The binder, a nanobody, covers a surface of bacterial arsenate reductase where an arginine-rich helix meets strands, loops and neighbouring helices. Every structure and binding effect here is a computational prediction, not a measurement.

Target: MTVKKSPKRKRSARARARRVQFLHKPGCTTCTKARDFMERRGYQLQYRDLWKEPLSAAELEKLIGTRDHGEFLNTHSEVYREKKLAENPPTRREAVRMMAKEPGLIRRPLIVAGGRVVLGFDEKGMARLF

Starting binder: QVKLEESGGGLVQAGGSLRLSCAASGSTSSLDDMGWFRQAPGKEREFVADIMLLLDTKYYADSVKGRFTIYRDNYKNTVYLQMNSLKPEDTAVYYCNAFSGRDGTLYWGQGTQVTVSS

Co-folded model of the target and the binder:
Amino acid sequence: MTVKKSPKRKRSARARARRVQFLHKPGCTTCTKARDFMERRGYQLQYRDLWKEPLSAAELEKLIGTRDHGEFLNTHSEVYREKKLAENPPTRREAVRMMAKEPGLIRRPLIVAGGRVVLGFDEKGMARLF
Amino acid sequence: QVKLEESGGGLVQAGGSLRLSCAASGSTSSLDDMGWFRQAPGKEREFVADIMLLLDTKYYADSVKGRFTIYRDNYKNTVYLQMNSLKPEDTAVYYCNAFSGRDGTLYWGQGTQVTVSS
Repeated sequence: MTVKKSPKRKRSARARARRVQFLHKPGCTTCTKARDFMERRGYQLQYRDLWKEPLSAAELEKLIGTRDHGEFLNTHSEVYREKKLAENPPTRREAVRMMAKEPGLIRRPLIVAGGRVVLGFDEKGMARLF
Repeated sequence: QVKLEESGGGLVQAGGSLRLSCAASGSTSSLDDMGWFRQAPGKEREFVADIMLLLDTKYYADSVKGRFTIYRDNYKNTVYLQMNSLKPEDTAVYYCNAFSGRDGTLYWGQGTQVTVSS
């Protein structure tokens, strides 16, 4: 997939100022719905394919911040079921290491702006980014 | 609330290098990104590069890719633009820019002149 040009190539700095980082798996249904929602509202998405450019443990720590790491786990993933994480919740360190190795374990999309992170298809969260 | 101070501009021969710096002070915790625009005489201000501050995600205008590098100091609110292989077409006033997404505010520096002679 070719990277789309930034919408700001002929636009004012104010138009550029609506940019968010959109960390996703291309073709994922939830990611597609979130993308469509954000684009209709005029947000400018800078994409990161989580399988091509996986999140490092350090990046995951920054994204999680002071939130509960459990919010970031994809409970519908095969890894989550296989490792029985509902019954055996991982510590933060364990969760971060697992998510760095297995992008499928990370809730997607991750939408990042202004130190805020929206997880999955969350209309209220996406609407409050600006 | 946020003040941006640029430095590092000057006169340089084609093929040379310069490093621009932009220090942010004030209420910097709300900033989403910092970056650089430039304006040549008689032209509109154009995007050069920016860095989104949470994950250090970088973006460049096509005209500068491979020649310019944006980066930040790990411990300071300072962003740098390393400009290599400069061309006369890069001659412009370079403006530091920062954006706070929560309040929708764009902050601009005073600009620093970069002149690239043949």

Numbering runs sequentially along each chain, not by an antibody scheme. Each design edits the reference, the best binder so far.

## Design 1

Q: Would glutamate in place of Asp50 (CDR2), with histidine in place of Arg102 (CDR3), be preferred over the reference?

A: No; predicted binding is about equal. The longer Glu50 keeps the salt bridges to target Arg16 and Arg19, while His102 gives up Arg102's like-charge contact with target Arg116. The binder shifts, pairing its Asp32 with Arg116 but losing packing on target Val112 and Phe130, so gains and losses may cancel.

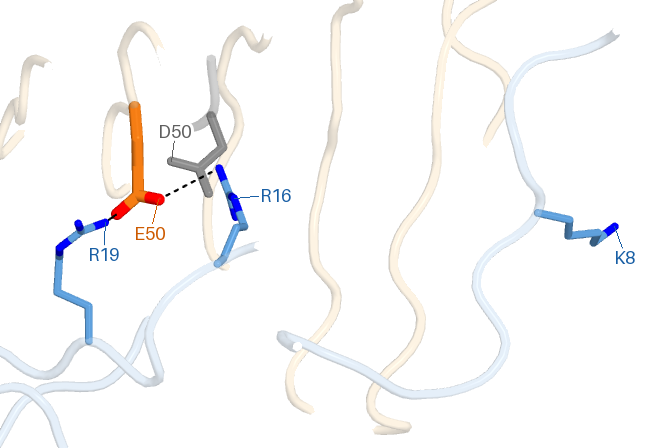
Glutamate in place of Asp50 near target Arg16 and Arg19, with the old side chain gray, the new orange and target residues blue. Here and below, any dashes link polar atoms that lie close in one sampled model; some don't hold up in repeat predictions, and the text doesn't count them.

## Design 2

Q: Should I prioritize asparagine in place of Leu55 (CDR2), with alanine in place of Gly101 (CDR3)?

A: No; predicted binding falls, and no reliable pose emerges. Leu55 rests on the target's helical Glu59 and Leu63, whereas Gly101 only grazes the target. Polar asparagine may suit that patch poorly, but either edit could be responsible.

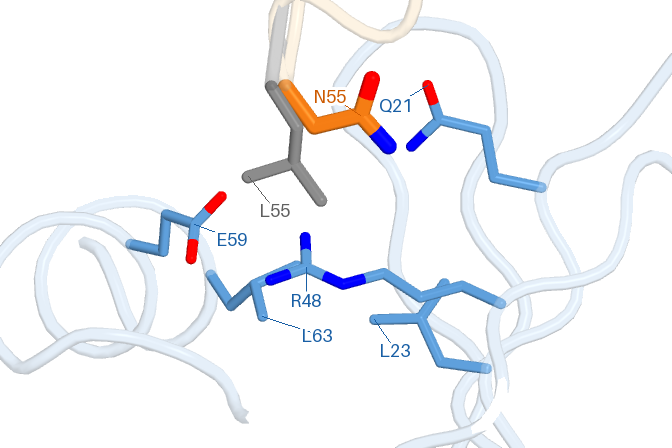
Asparagine in place of Leu55 near target Gln21, Glu59 and Leu63.

## Design 3

Q: What happens with leucine in place of Asp33 (CDR1) and tyrosine in place of Leu55?

A: Binding likely goes down, and the pose is uncertain. Leucine cannot make Asp33's salt bridge to target Arg16, and tyrosine may be too bulky against target Glu59 and Leu63. The two effects cannot be separated.

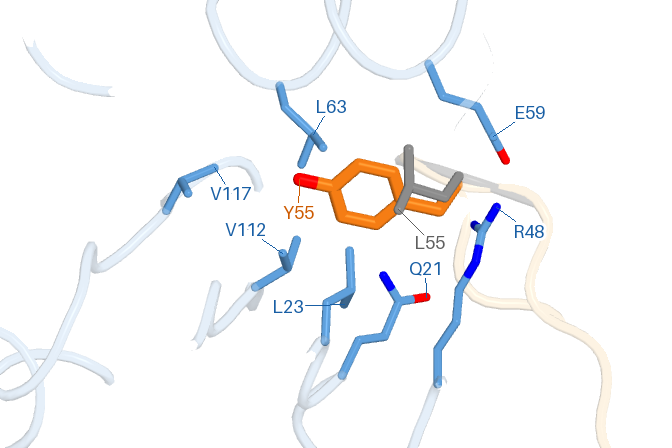
Tyrosine in place of Leu55 near target Leu23, Glu59 and Leu63.

## Design 4

Q: Could you tell me whether asparagine in place of Gly101, with serine in place of Leu106 (CDR3), gains or loses affinity?

A: Neither, by prediction. Asn101 hydrogen-bonds to the backbone of target Arg19 and takes over from binder Phe99 against target Phe130. Small Ser106 loses leucine's hold on target Ala13, perhaps offsetting that gain.

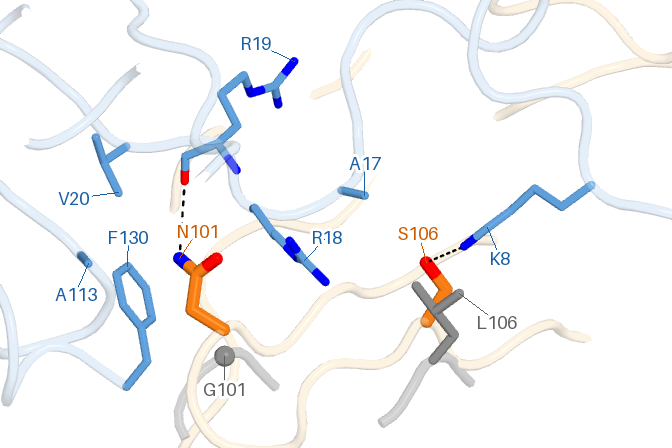
Asparagine in place of Gly101 and serine in place of Leu106, with target Ala17, Arg19 and Phe130.

## Design 5

Q: Would aspartate in place of Leu106 engage the target better?

A: No, the reference is predicted to bind better, and the variant finds no dependable pose. Leu106 covers the methyl group of target Ala13. A carboxylate is probably costly to bury there, even on an arginine-rich helix.

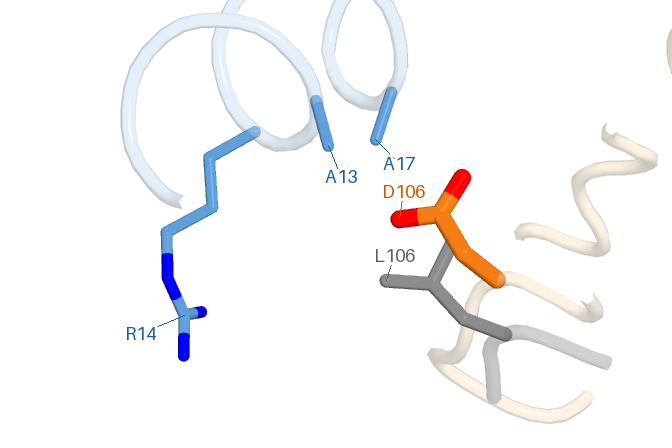
Aspartate in place of Leu106 near target Ala13, Arg14 and Ala17.

## Design 6

Q: Is glutamate in place of Arg102 worth prioritizing?

A: Not particularly; computed binding is about unchanged. The repulsion with target Arg116 disappears, but Glu102 finds no lasting partner. As the pose shifts, binder Asp32 and Asp33 gain salt bridges while packing on target Ala13 and Phe130 is lost, plausibly an even trade.

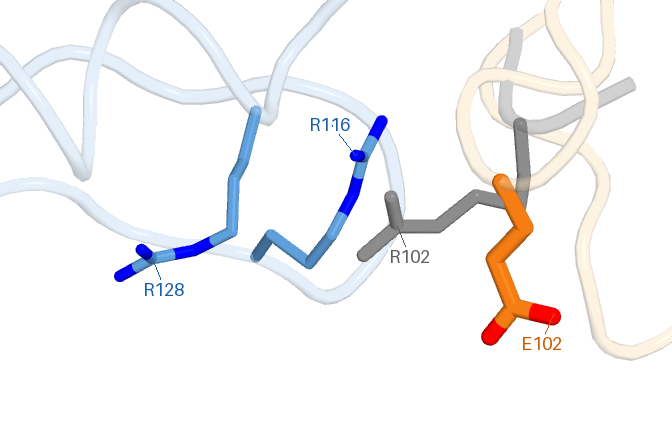
Glutamate in place of Arg102 near target Arg116 and Arg128.

## Design 7

Q: What happens with phenylalanine in place of Gly101 and leucine in place of Gly104, both in CDR3?

A: Predicted binding goes up greatly, making this the reference. The glycines offered almost no contact. Now Phe101 lies against target Ala17, Ala113 and Gly114, and Leu104 against target Ala13 and Arg14. Covering these small residues with nonpolar bulk apparently outweighs the bonds to target Arg16 that binder Asp50 and Asn97 lose as the pose moves. The credit belongs to the pair.

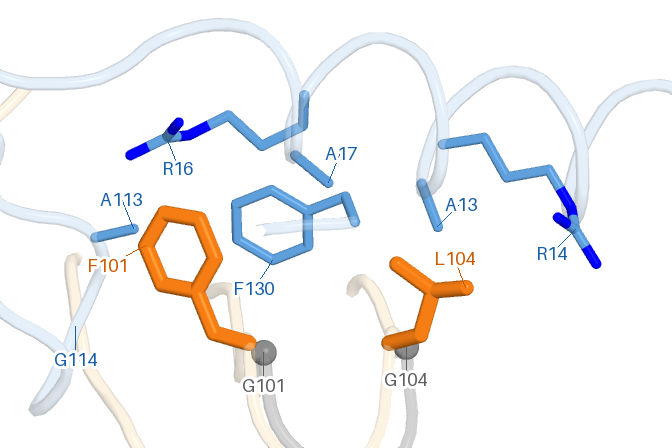
Phenylalanine in place of Gly101 and leucine in place of Gly104, with target Ala13, Arg14, Ala17, Ala113 and Gly114.

## Design 8

Q: Does isoleucine in place of Leu55, with phenylalanine in place of Leu106, gain or lose affinity?

A: It is predicted to lose a great deal, with no trustworthy pose. In the reference, Leu55 meets target Glu59, Lys62 and Leu63, and Leu106 meets target Ser12, Ala13 and Arg16. Both replacements are hydrophobic, so shape may be the problem.

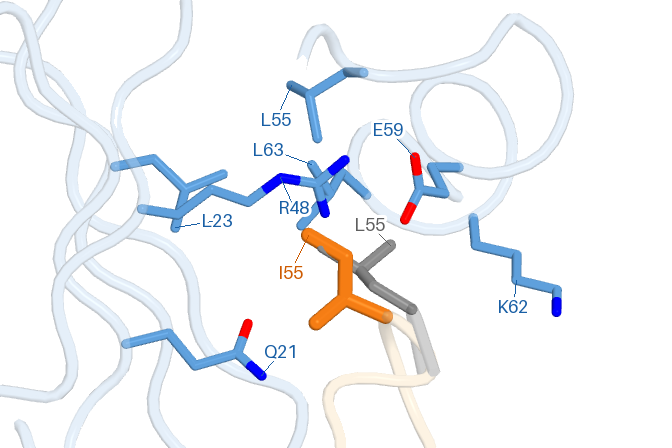
Isoleucine in place of binder Leu55 near target Glu59, Lys62 and Leu63.

## Design 9

Q: Would asparagine in place of Leu55, with phenylalanine in place of Leu106, be preferred?

A: No; modelled binding is far weaker, and the pose is again unresolved. The same leucines leave the same helices. Phe106, shared with design 8, may crowd target Ala13, but the change at binder position 55 could also explain both results.

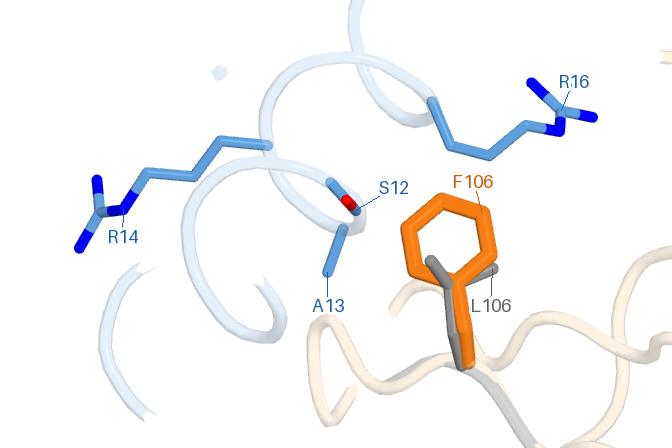
Phenylalanine in place of Leu106 near target Ser12, Ala13 and Arg16.

## Design 10

Q: Should I prioritize glutamate in place of Leu106?

A: No; predicted binding falls sharply. Where leucine sat against the helix, Glu106 merely brushes target Ala13. The binder shifts, and its Asp33 and Phe99 both let go of target Arg16. As with aspartate, charge seems to disrupt a nonpolar contact.

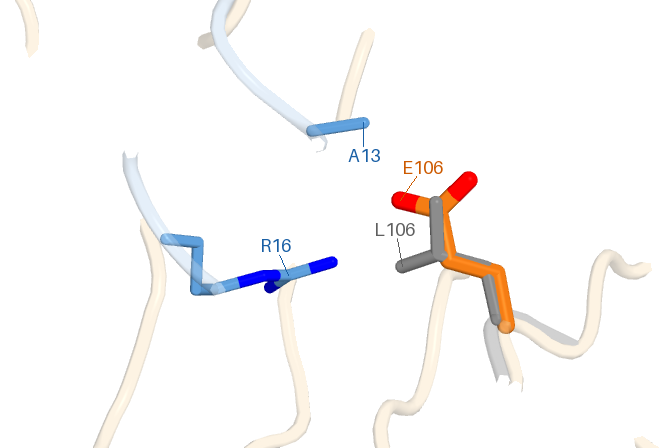
Glutamate in place of Leu106 near target Ala13 and Arg16.

## Design 11

Q: What happens with tryptophan in place of Asp33 and tyrosine in place of Phe99 (CDR3)?

A: Binding likely stays put. Trp33 trades a salt bridge for packing on target Arg16, Ala17 and Arg19, and binder Asp50 regains Arg16. However, Tyr99 keeps only target Ala17, losing Ala13 and Arg16, and binder Phe101 loses some packing, which may cancel the benefit.

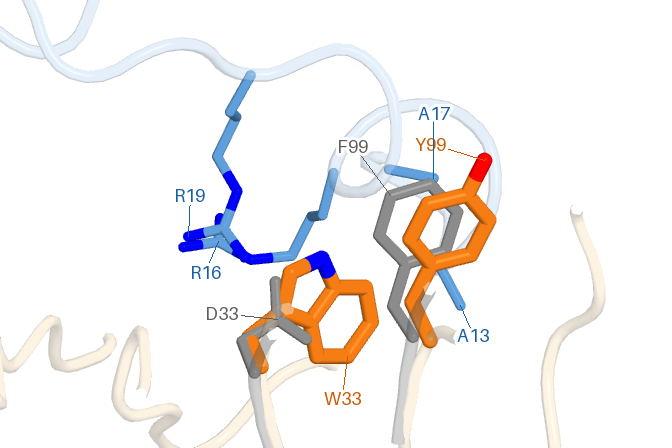
Tryptophan in place of Asp33 and tyrosine in place of Phe99, with target Ala13, Arg16, Ala17 and Arg19.

## Design 12

Q: Would you tell me how affinity responds to serine in place of Asp32 (CDR1) and tryptophan in place of Asp33?

A: It gains predicted affinity, and this becomes the reference. Asp32 leaned on target Gly114, which Ser32 only skims. Trp33 spreads over target Arg16, Ala17 and Arg19 and hydrogen-bonds to the helix backbone; arginine's long chain and flat tip suit an aromatic ring. Binder framework residues Phe37 and Phe47 also reach the helix. Since Trp33 brought no net gain alongside Tyr99, its partners seem to matter.

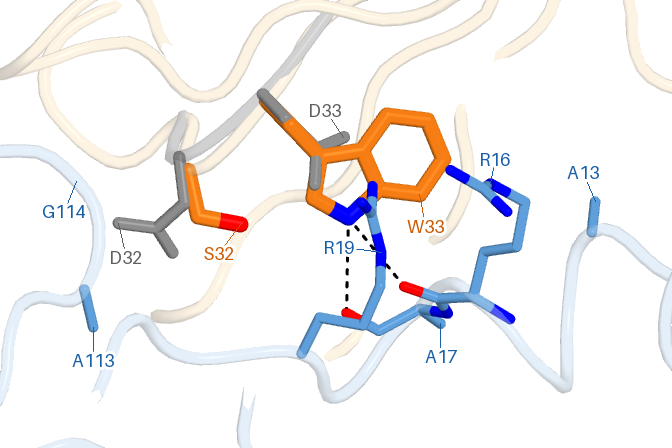
Serine in place of Asp32 and tryptophan in place of Asp33, with target Arg16, Ala17, Arg19 and Gly114.

## Design 13

Q: Would glutamate in place of Arg102 be preferred in this setting?

A: No; neither is predicted to bind better. Neither side chain keeps steady contact with the target, so reversing the charge probably has little to act on.

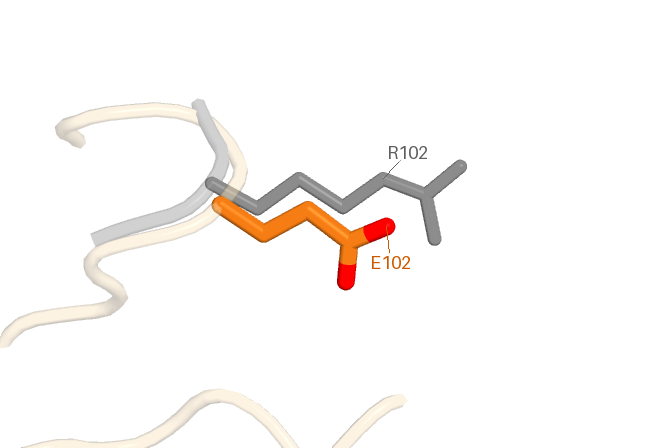
Glutamate in place of Arg102, with no target residue close enough to draw.

## Design 14

Q: Should I prioritize glutamate in place of both Arg102 and Leu106?

A: No; computed binding drops steeply. Position 102 stays out of contact and its edit alone was neutral, which points to Glu106. Leucine touched target Ala13, Arg14 and Ala17, while glutamate barely reaches Arg14 and forms no salt bridge. Binder Trp33 and Phe37 lose packing too.

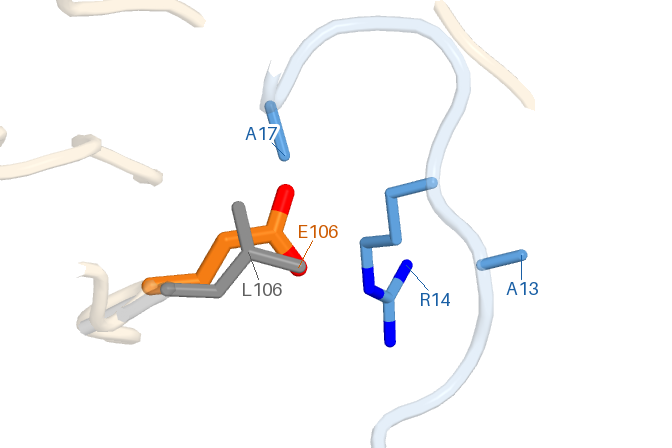
Glutamate in place of Leu106 near target Ala13, Arg14 and Ala17.

## Design 15

Q: What happens with tryptophan in place of Phe101?

A: Binding likely goes up, and this becomes the reference. Phenylalanine lay against target Ala113, Gly114, Arg116 and Phe130. Tryptophan packs on target Ala113, Arg116 and Leu129 and hydrogen-bonds to the Ala113 backbone, while binder Leu54 picks up target Gly114. A broad ring that can also donate a hydrogen bond probably explains the gain.

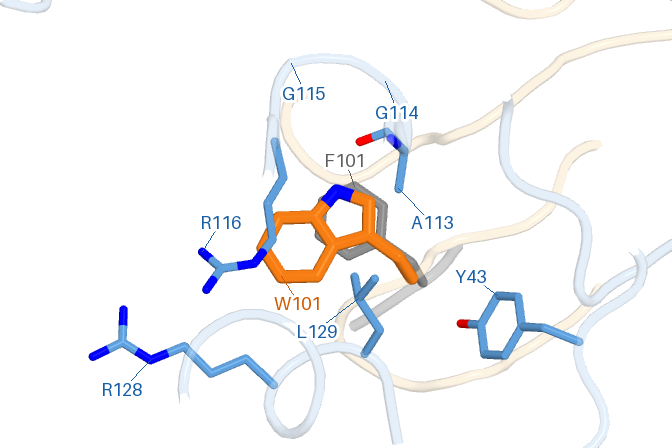
Tryptophan in place of Phe101 near target Ala113, Arg116 and Leu129.

## What the target wants

Design 15 is the overall best, carrying Ser32, Trp33, Trp101 and Leu104. It is predicted to bind far better than the starting binder, with a confidently modelled interface.

Final binder: QVKLEESGGGLVQAGGSLRLSCAASGSTSSLSWMGWFRQAPGKEREFVADIMLLLDTKYYADSVKGRFTIYRDNYKNTVYLQMNSLKPEDTAVYYCNAFSWRDLTLYWGQGTQVTVSS

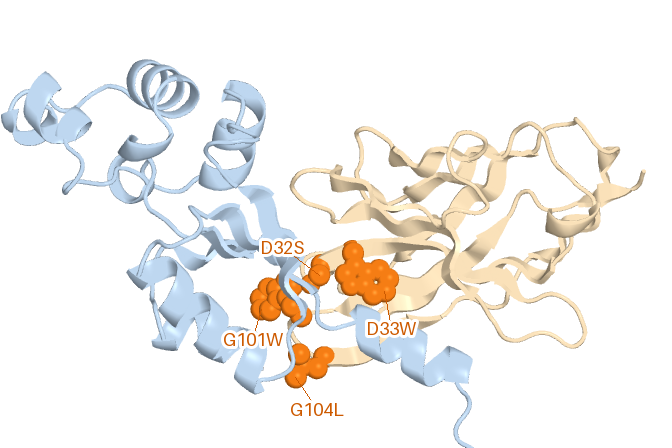
The final complex, with the target pale blue, the binder pale orange and the side chains that differ from the start as orange spheres.

The predictions favor broad packing with a few well-placed polar bonds. They favor tryptophan at binder position 101, against target Ala113, and Trp33, paired with Ser32, across target Arg16 to Arg19. Leu104, never tested alone, ends up against target Phe130. An acid at binder position 50 pairs with target Arg16 and Arg19, while the charge at 102 matters little.

They also favor keeping binder Leu106 on target Ala13 and binder Leu55 by target Leu63. Every design replacing Leu55 fares worse, though each carries a second edit. Above all, they argue against an acid at binder position 106: however many arginines surround it, that spot appears to want a nonpolar side chain.